Side-chain swaps in a minibinder for an Aquimarina DUF3108 protein

A leucine in one of the target's loops, ringed by hydrophobic side chains from the binder, is the landmark of this site. The target is a DUF3108 domain-containing protein from Aquimarina, possibly a single domain of it, and the binder is a 79-residue minibinder with three helices. All structures and outcomes here are computed predictions, so real binding may differ.

Target sequence: MNQKQYISLLMLLIASLSISAQTNTYDILSKKDTLGILKVSKLKEGENLIYNYHVDMKVKLLVNIHMKYTINAKYDRNQLNYASVNNFINGKSHHSSSIKWLDSTYVITTKNKKQQKLNEKISYSGIRLFFDEPTDVKKVFSEYTGHNGSINKINTDIYELTLHNGKKNKYFYDNGELVKANIHNSLIHFDLVLRR

Starting binder: EFKDEYFLPADDIADIGLDYLRRIRRKVEGRGDEREIVRRHRQRYLRSLRRFLAASDVSEEEQEYYYRRVRERIERETR

Predicted structure:
């Protein structure tokens, strides 16, 4: 084995050591009822951060309502490169949106096929709340809406996100890990609780 | 807006109710009491929605807006 082959093998070994993965499961609770689960993952591959977010929940009215909701996001060098959002209800897509960095701007495509440009670089978005406590963060980009919310620390390890529509979510950390969230969407309020 | 990410939009709830009522109508098609059966199940669906909204944490104003929007669409399309 020559020196170039040894260096190439060592570089492959170093690259494999830079791969790390984090996976967490949260229970989705409304009052005392378990509605479903949230699975989140973060994969670090060198300078890339790859996030996946999957909700699987059921709500019973007179009939069963089965919701599957996903976010897939990629950060490159701490900048959002791409995100896509899909929301399925009873097997039918009700929302799909994406954002992608193209050269010097973002192109946002929403559920109505409208395209918008955003020239501001994005370094923090909703999915990162599940892995990266927002200690020095002021704005949180929503992958779903394409709008920023404001986030503030309101107590030790507790943060309040004010959404662009004025609703407020709370995020509770323990040693940098998100252990609980209070989600105050317009119809259903629920909690996310870290499953051990 | 995060409500569309985690919540059931009124149009989706209306679509689900309409699918349910269409299944009921197909099952009872040709019966003399078909219209009454569909009306009864429509009221059951709307009552279930009212109970669901009453258990939610949204304001009474939001509950009434949401309910009215679903009811009007279902009643219009299952006349």
């Amino acid at each position: 084995m020559n020196q170039k082959q040894y260096i190439s093998l060592l570089m492959l070994l170093i690259a494999s050591l830079s791969i790390s993965a984090q996976t967490n499961t949260y229970d989705i609770l409304s009052k005392k009822d378990t509605l479903g689960i949230l699975k989140v993952s973060k994969l670090k591959e060198g300078e890339n951060l790859i996030y996946n977010y999957h909700v699987d929940m059921k709500v019973k009215l007179l009939v069963n309502i089965h919701m599957k909701y996903t976010i897939n996001a990629k950060y490159d060098r701490n900048q959002l490169n791409y995100a896509s959002v899909n929301n399925f209800i009873n097997g039918k897509s009700h929302h799909s949106s994406s954002i992608k960095w193209l050269d010097s701007t973002y192109v946002i495509t929403t559920k109505n096929k409208k395209q918008q440009k955003l020239n501001e670089k994005i370094s923090y978005s909703g999915i990162r709340l599940f892995f990266d406590e927002p200690t020095d963060v002021k704005k949180v980009f929503s992958e779903y809406t394409g709008h920023n919310g404001s986030i503030n620390k309101i107590n030790t390890d507790i943060y309040e996100l004010t959404l662009h529509n004025g609703k407020k979510n709370k995020y509770f950390y323990d040693n940098g890990e998100l252990v609980k969230a209070n989600i105050h969407n317009s119809l259903i309020h629920f909690d996310l609780v870290l499953r051990r | 807006e995060f409500k569309d990410e985690y919540f059931l939009p009124a149009d989706d709830i209306a679509d689900i109710g309409l699918d349910y009522l269409r299944r009921i109508r197909r099952k009872v098609e040709g019966r003399g009491d078909e219209r009454e059966i569909v009306r009864r199940h429509r009221q059951r669906y709307l009552r279930s929605l009212r109970r669901f909204l009453a258990a939610s944490d949204v304001s009474e104003e939001e509950q009434e807006y949401y309910y009215r929007r679903v009811r009007e669409r279902i009643e219009r399309e299952t006349r």

That leucine is target Leu187, and another target loop presents Leu61, Leu62 and Val63. Each round alters the current lead, initially the starting binder, and is judged against it.

Round 1. Glutamate 1 goes to aspartate, tyrosine 20 to tryptophan and aspartate 57 to threonine. Glu1 has no lasting partner, Tyr20 rests on target Leu62 and Val63, and Asp57 salt-bridges target Lys31 and hydrogen-bonds to His189. Predicted binding is about the same, and the lead stays. Trp20 and Thr57 keep those partners except Lys31, hinting that this salt bridge is dispensable.

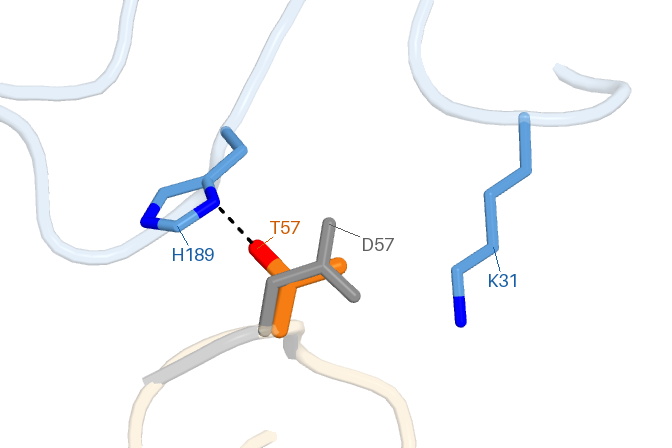
Aspartate 57 to threonine, with the old side chain gray, the new one orange and target Lys31 and His189 blue. Only one of the repeated predictions is pictured each time, with dashes for its possible hydrogen bonds; the text counts only contacts that most of the models share.

Round 2. In the first helix, the swap is aspartate 12 to alanine. Asp12 lies against target Ile89 and hydrogen-bonds to His94. The modelled interaction gets much stronger, making this the current lead. Ala12 touches both residues without the hydrogen bond, while binder Tyr6 and Phe7 gain backbone hydrogen bonds to target Tyr144 and Asn87. Holding a charge against hydrophobic Ile89 probably costs more than the bond repays.

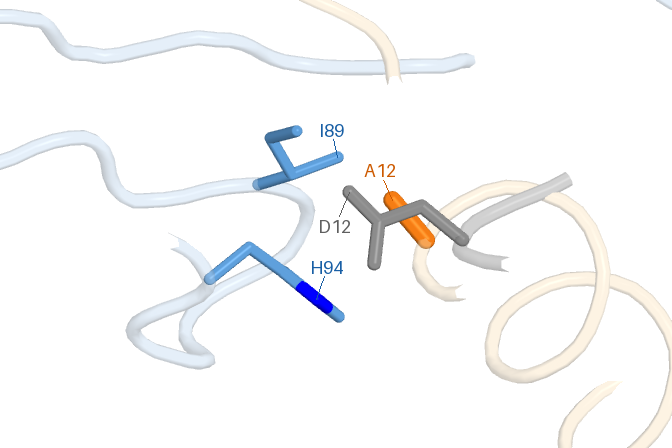
Aspartate 12 to alanine, beside target Ile89 and His94.

Round 3. Changing tyrosine 6 to glycine strips the binder's opening loop of a ring that touches target Lys167, Asn185, Ser186 and Leu187. Predicted binding hardly moves, and Tyr6 is retained. Gly6 still makes the backbone hydrogen bond to target Tyr144, so the main chain may matter most here.

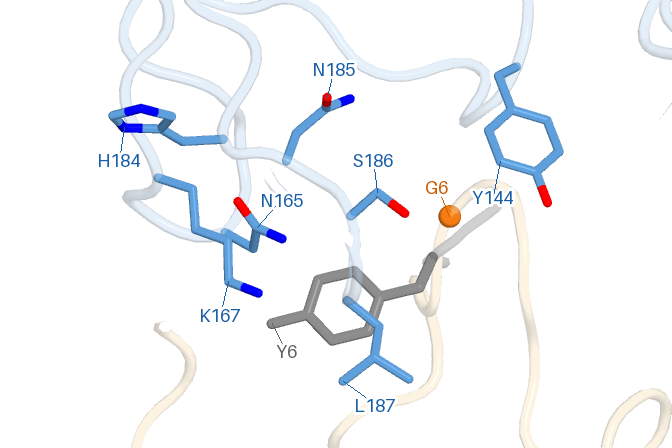
Tyrosine 6 to glycine, near target Tyr144, Lys167, Asn185, Ser186 and Leu187.

Round 4. In the second helix, phenylalanine 52 goes to leucine. The ring sits among target Val59, Leu61, Leu187 and Ile188. The swap is predicted to impair binding and is dropped. Leu52 reaches only Leu61 and Ile188, apparently being too small to span this hydrophobic patch.

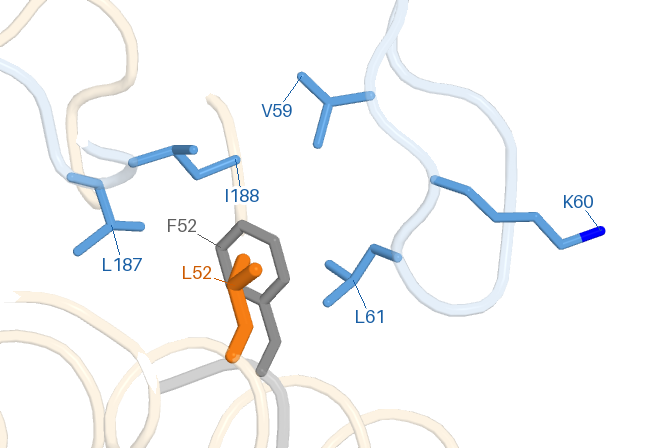
Phenylalanine 52 to leucine, among target Val59, Leu61, Leu187 and Ile188.

Round 5. This round combines arginine 44 to phenylalanine, phenylalanine 52 to glutamate and aspartate 57 to tyrosine. Arg44 leans on target Leu62, Phe52 covers its patch, and Asp57 now meets target His184 and His189. The modelled interaction gets much weaker, so the lead stands. Phe44 finds no stable partner, Glu52 touches only target Leu61 and Leu62, and Tyr57 lies against target Lys31 and His189. A charge in the hydrophobic patch is a likely cause, though the swaps cannot be separated.

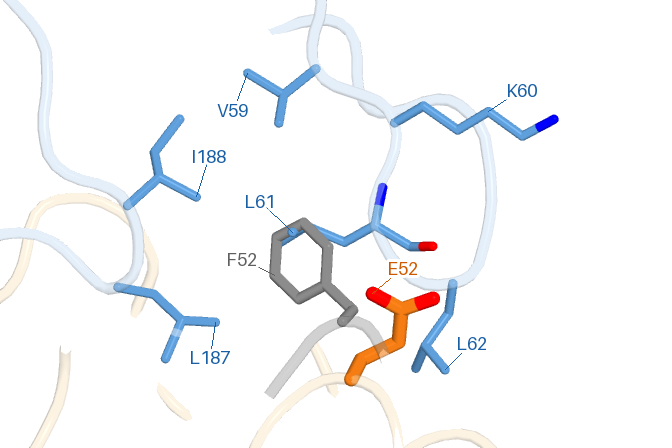
Phenylalanine 52 to glutamate, with target Val59, Leu61, Leu62, Leu187 and Ile188.

Round 6. Serine 48, in the second helix, goes to alanine, removing a hydrogen bond to the backbone of target Leu62. This is predicted to improve binding and is carried forward. Ala48 only grazes target Leu61 and Leu62, while binder Leu49 settles against Leu61. Alanine favors helices and may suit these nonpolar neighbors better than a hydroxyl does.

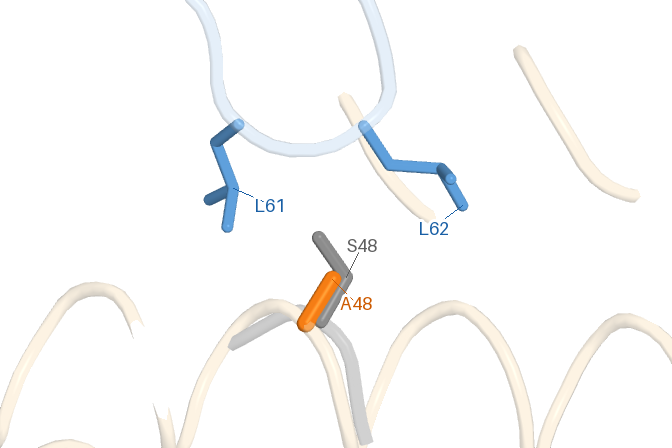
Serine 48 to alanine, next to target Leu61 and Leu62.

Round 7. The swaps are isoleucine 13 to leucine, valine 58 to leucine and tyrosine 66 to valine. Ile13 brushes target Leu61 and Leu187, while Val58 and Tyr66 both rest on Leu187. The modelled interaction gets stronger, and all three enter the current lead. Leu13 and Leu58 keep their predecessors' partners, Val66 loses contact, and binder Lys3 and Glu5 gain packing against target His164. Leu58 may fit Leu187 better, but no single swap can take the credit.

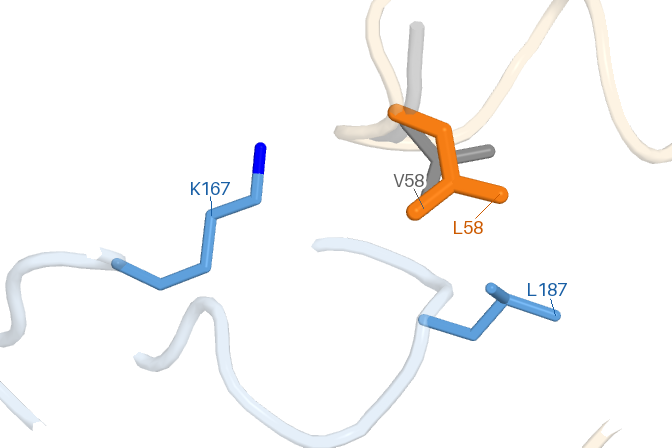
Valine 58 to leucine, near target Lys167 and Leu187.

Round 8. Isoleucine 16 to valine shortens a first-helix side chain lying on target Ile65 and Ile89. The prediction is essentially level, and Ile16 stays. Val16 keeps only Ile65, which suggests that reaching Ile89 from here adds little.

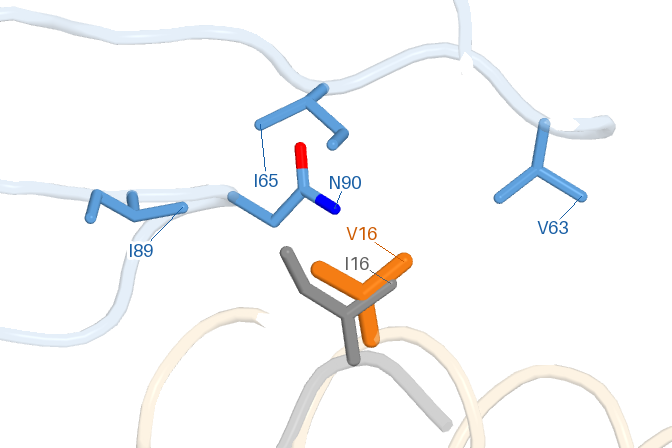
Isoleucine 16 to valine, with target Val63, Ile65, Ile89 and Asn90.

Round 9. Leucine 13, in light contact with target Leu61 and Leu187, goes to glutamate. Predicted binding falls sharply, and the swap is discarded. The binder cannot be placed with confidence, so there are no new contacts to interpret. A charge may be poorly tolerated near those leucines, or may disturb the binder's own fold.

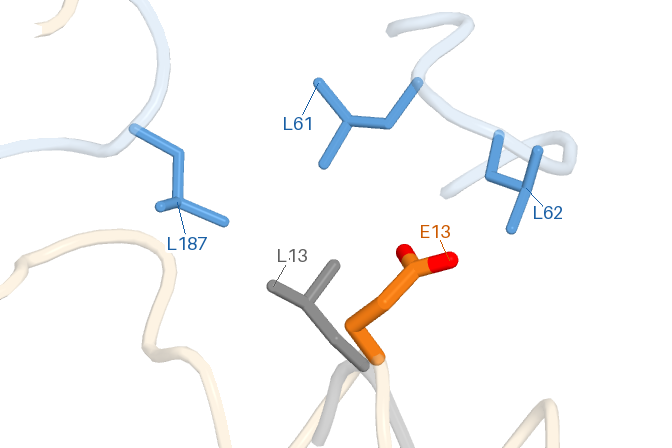
Leucine 13 to glutamate, with target Leu61, Leu62 and Leu187.

Round 10. Glutamate 62 to arginine reverses a third-helix charge that forms a salt bridge with target Lys167. The modelled interaction gets far weaker, leaving Glu62 in place. Arg62 has no lasting contact, and binder Lys3 slips off target His164 and Asn165. Trading attraction to the lysine for repulsion is the likely reason.

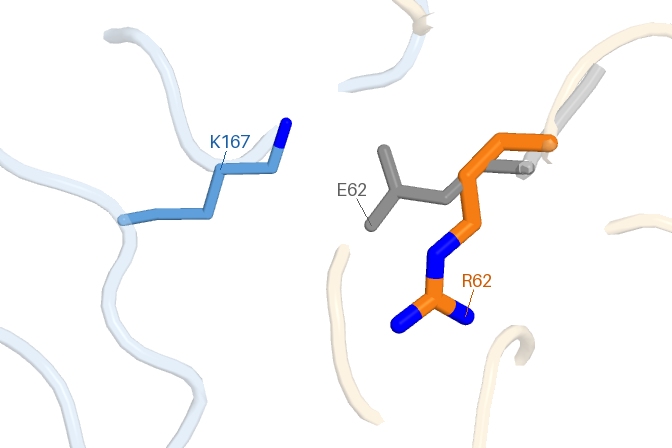
Glutamate 62 to arginine, with target Lys167.

Round 11. Phenylalanine 7 to tyrosine adds a hydroxyl in the opening loop. Phe7 nestles among target Tyr69, Tyr144, Asn185 and Ser186, with backbone hydrogen bonds to Asn87 and Asn185. The swap is predicted to impair binding severely and is not kept. Tyr7 retains Tyr69, Ser186 and Asn87 but loses Tyr144 and Asn185. The pocket may have neither room nor a partner for the hydroxyl.

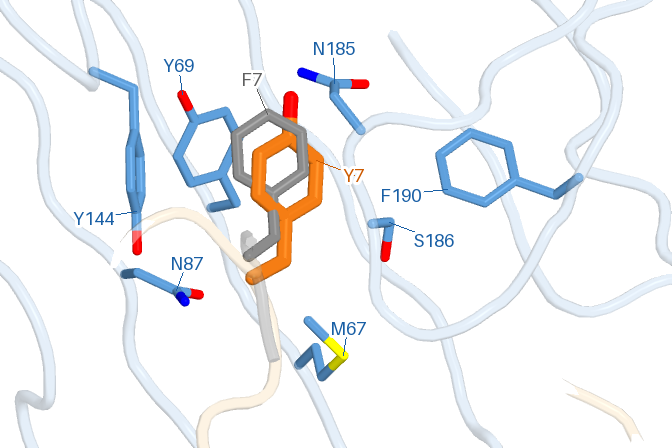
Phenylalanine 7 to tyrosine, among target Tyr69, Asn87, Tyr144, Asn185 and Ser186.

Round 12. Tyrosine 20 goes to phenylalanine, alanine 48 to valine and aspartate 57 to threonine. Tyr20 and Ala48 border target Leu62, while Asp57 has hydrogen bonds that include target His184 and the His189 backbone. A much weaker modelled interaction leaves the lead unchanged. Phe20 keeps its partners, Val48 presses on target Leu61 and Leu62, and Thr57 exchanges those bonds for one to the backbone of target Ser186. Crowding at 48 or the altered bonding could be responsible.

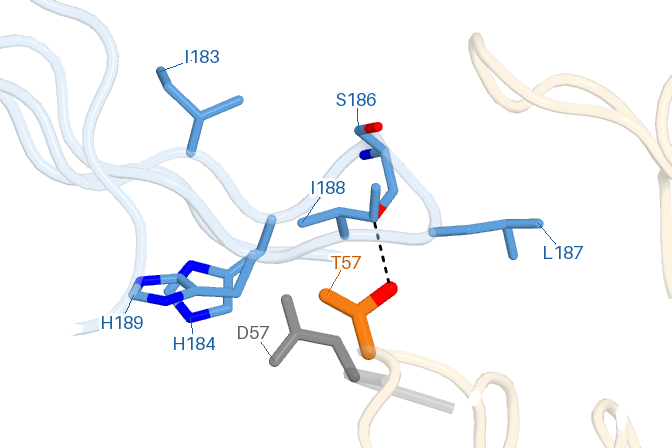
Aspartate 57 to threonine, beside target His184, Ser186, Leu187 and His189.

Round 13. Here tyrosine 6 goes to serine, phenylalanine 7 to leucine and serine 56 to isoleucine. Tyr6 and Phe7 lie along target Asn185 and Ser186, and Ser56 touches target Leu187. Together the swaps are predicted to impair binding, and none is kept. Ser6 makes only glancing contacts, Leu7 rests on target Met67 and Tyr69, and Ile56 stays on Leu187. Backbone hydrogen bonds lost at positions 6 and 7 may contribute.

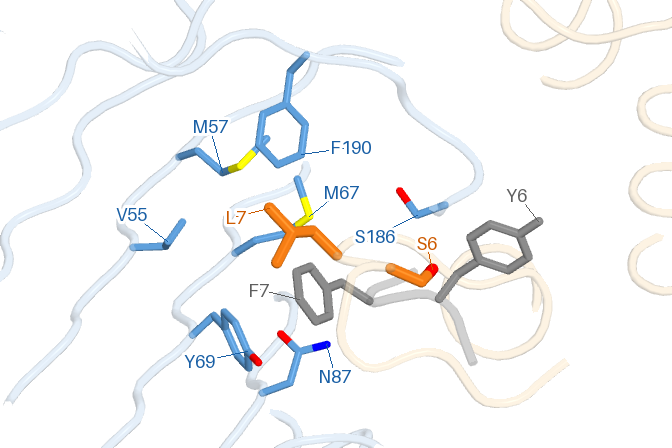
Phenylalanine 7 to leucine and tyrosine 6 to serine, near target Met67, Tyr69, Asn87 and Ser186.

Round 14. Phenylalanine 7 to leucine now comes alone, taking the ring from its pocket by target Tyr69 and Asn185. The modelled interaction gets weaker, so Phe7 remains. Leu7 touches target Met67, Tyr69 and Tyr144 and keeps the Asn87 bond, but loses Asn185 and Ser186. This swap could account for the previous result, and the pocket seems to prefer an unsubstituted ring.

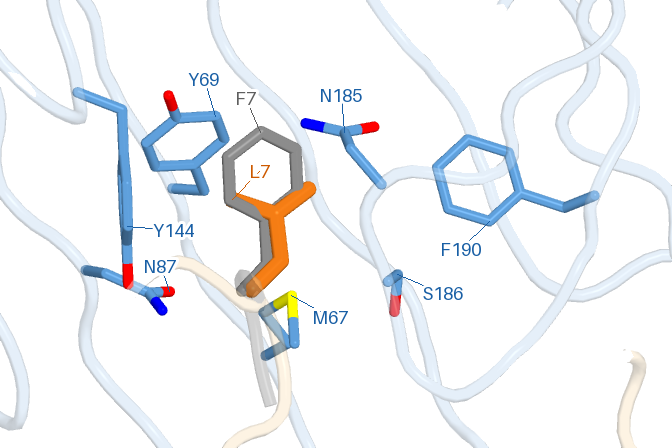
Phenylalanine 7 to leucine, among target Met67, Tyr69, Tyr144, Asn185 and Ser186.

Round 15. Leucine 13 to isoleucine comes with tyrosine 20 to phenylalanine and leucine 49 to arginine. Both leucines skim target Leu61, and Tyr20 covers target Leu62 and Val63. Predicted binding is greatly impaired, and the lead holds. Ile13 just brushes target Leu187, Phe20 keeps only Val63, and Arg49 lies against Leu61. Its charge in a nonpolar setting is a plausible culprit, though it is not tested alone.

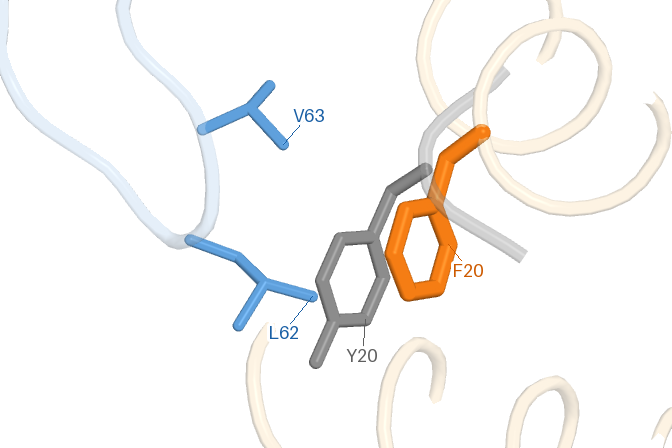
Tyrosine 20 to phenylalanine, beside target Leu62 and Val63.

Round 16. Glutamate 5 goes to phenylalanine in the opening loop. Glu5 touches target Thr145 and hydrogen-bonds to His164 and the Asn165 backbone. The modelled interaction gets much weaker, and the swap is set aside. Phe5 lies on target Leu187 instead, while binder Tyr6 moves from target Lys167 to Ser142 and Thr145. Without its polar anchor, the loop appears to rearrange.

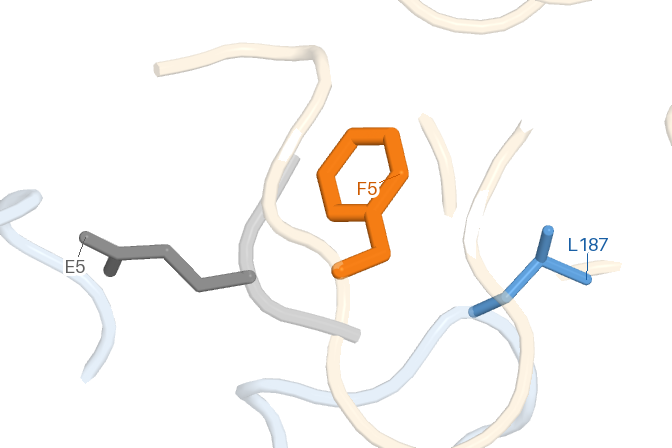
Glutamate 5 to phenylalanine near target Leu187, with the old binder laid onto the new pose.

The best design overall is the lead from round 7, predicted to bind far better than the start through a confidently modelled interface. It carries Ala12, Leu13, Ala48, Leu58 and Val66.

Final binder: EFKDEYFLPADALADIGLDYLRRIRRKVEGRGDEREIVRRHRQRYLRALRRFLAASDLSEEEQEYVYRRVRERIERETR

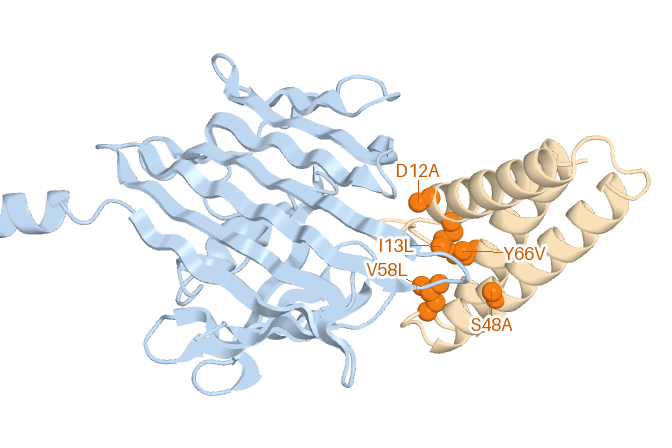
The whole final complex, with the target pale blue, the binder pale orange and side chains that differ from the start as orange spheres.

The predictions favor a binder with phenylalanine at 7, in the pocket by target Tyr69, and at 52, spanning target Leu61 and Leu187. They also favor glutamate at 5 for target His164 and Asn165, and at 62 for target Lys167. Alanine suits binder positions 12 and 48 better than the original polar residues, even at the price of a hydrogen bond. Leu13, Leu58 and Val66 are supported only as a group, while position 6 tolerates glycine and 16 tolerates valine.

The predictions argue against glutamate at 13, arginine at 62, phenylalanine at 5, tyrosine at 7 and leucine in place of either key ring. Less certainly, because the evidence comes from combined swaps, they also discourage charges at 49 and 52 and extra bulk at 48, where the binder meets the target's hydrophobic loops.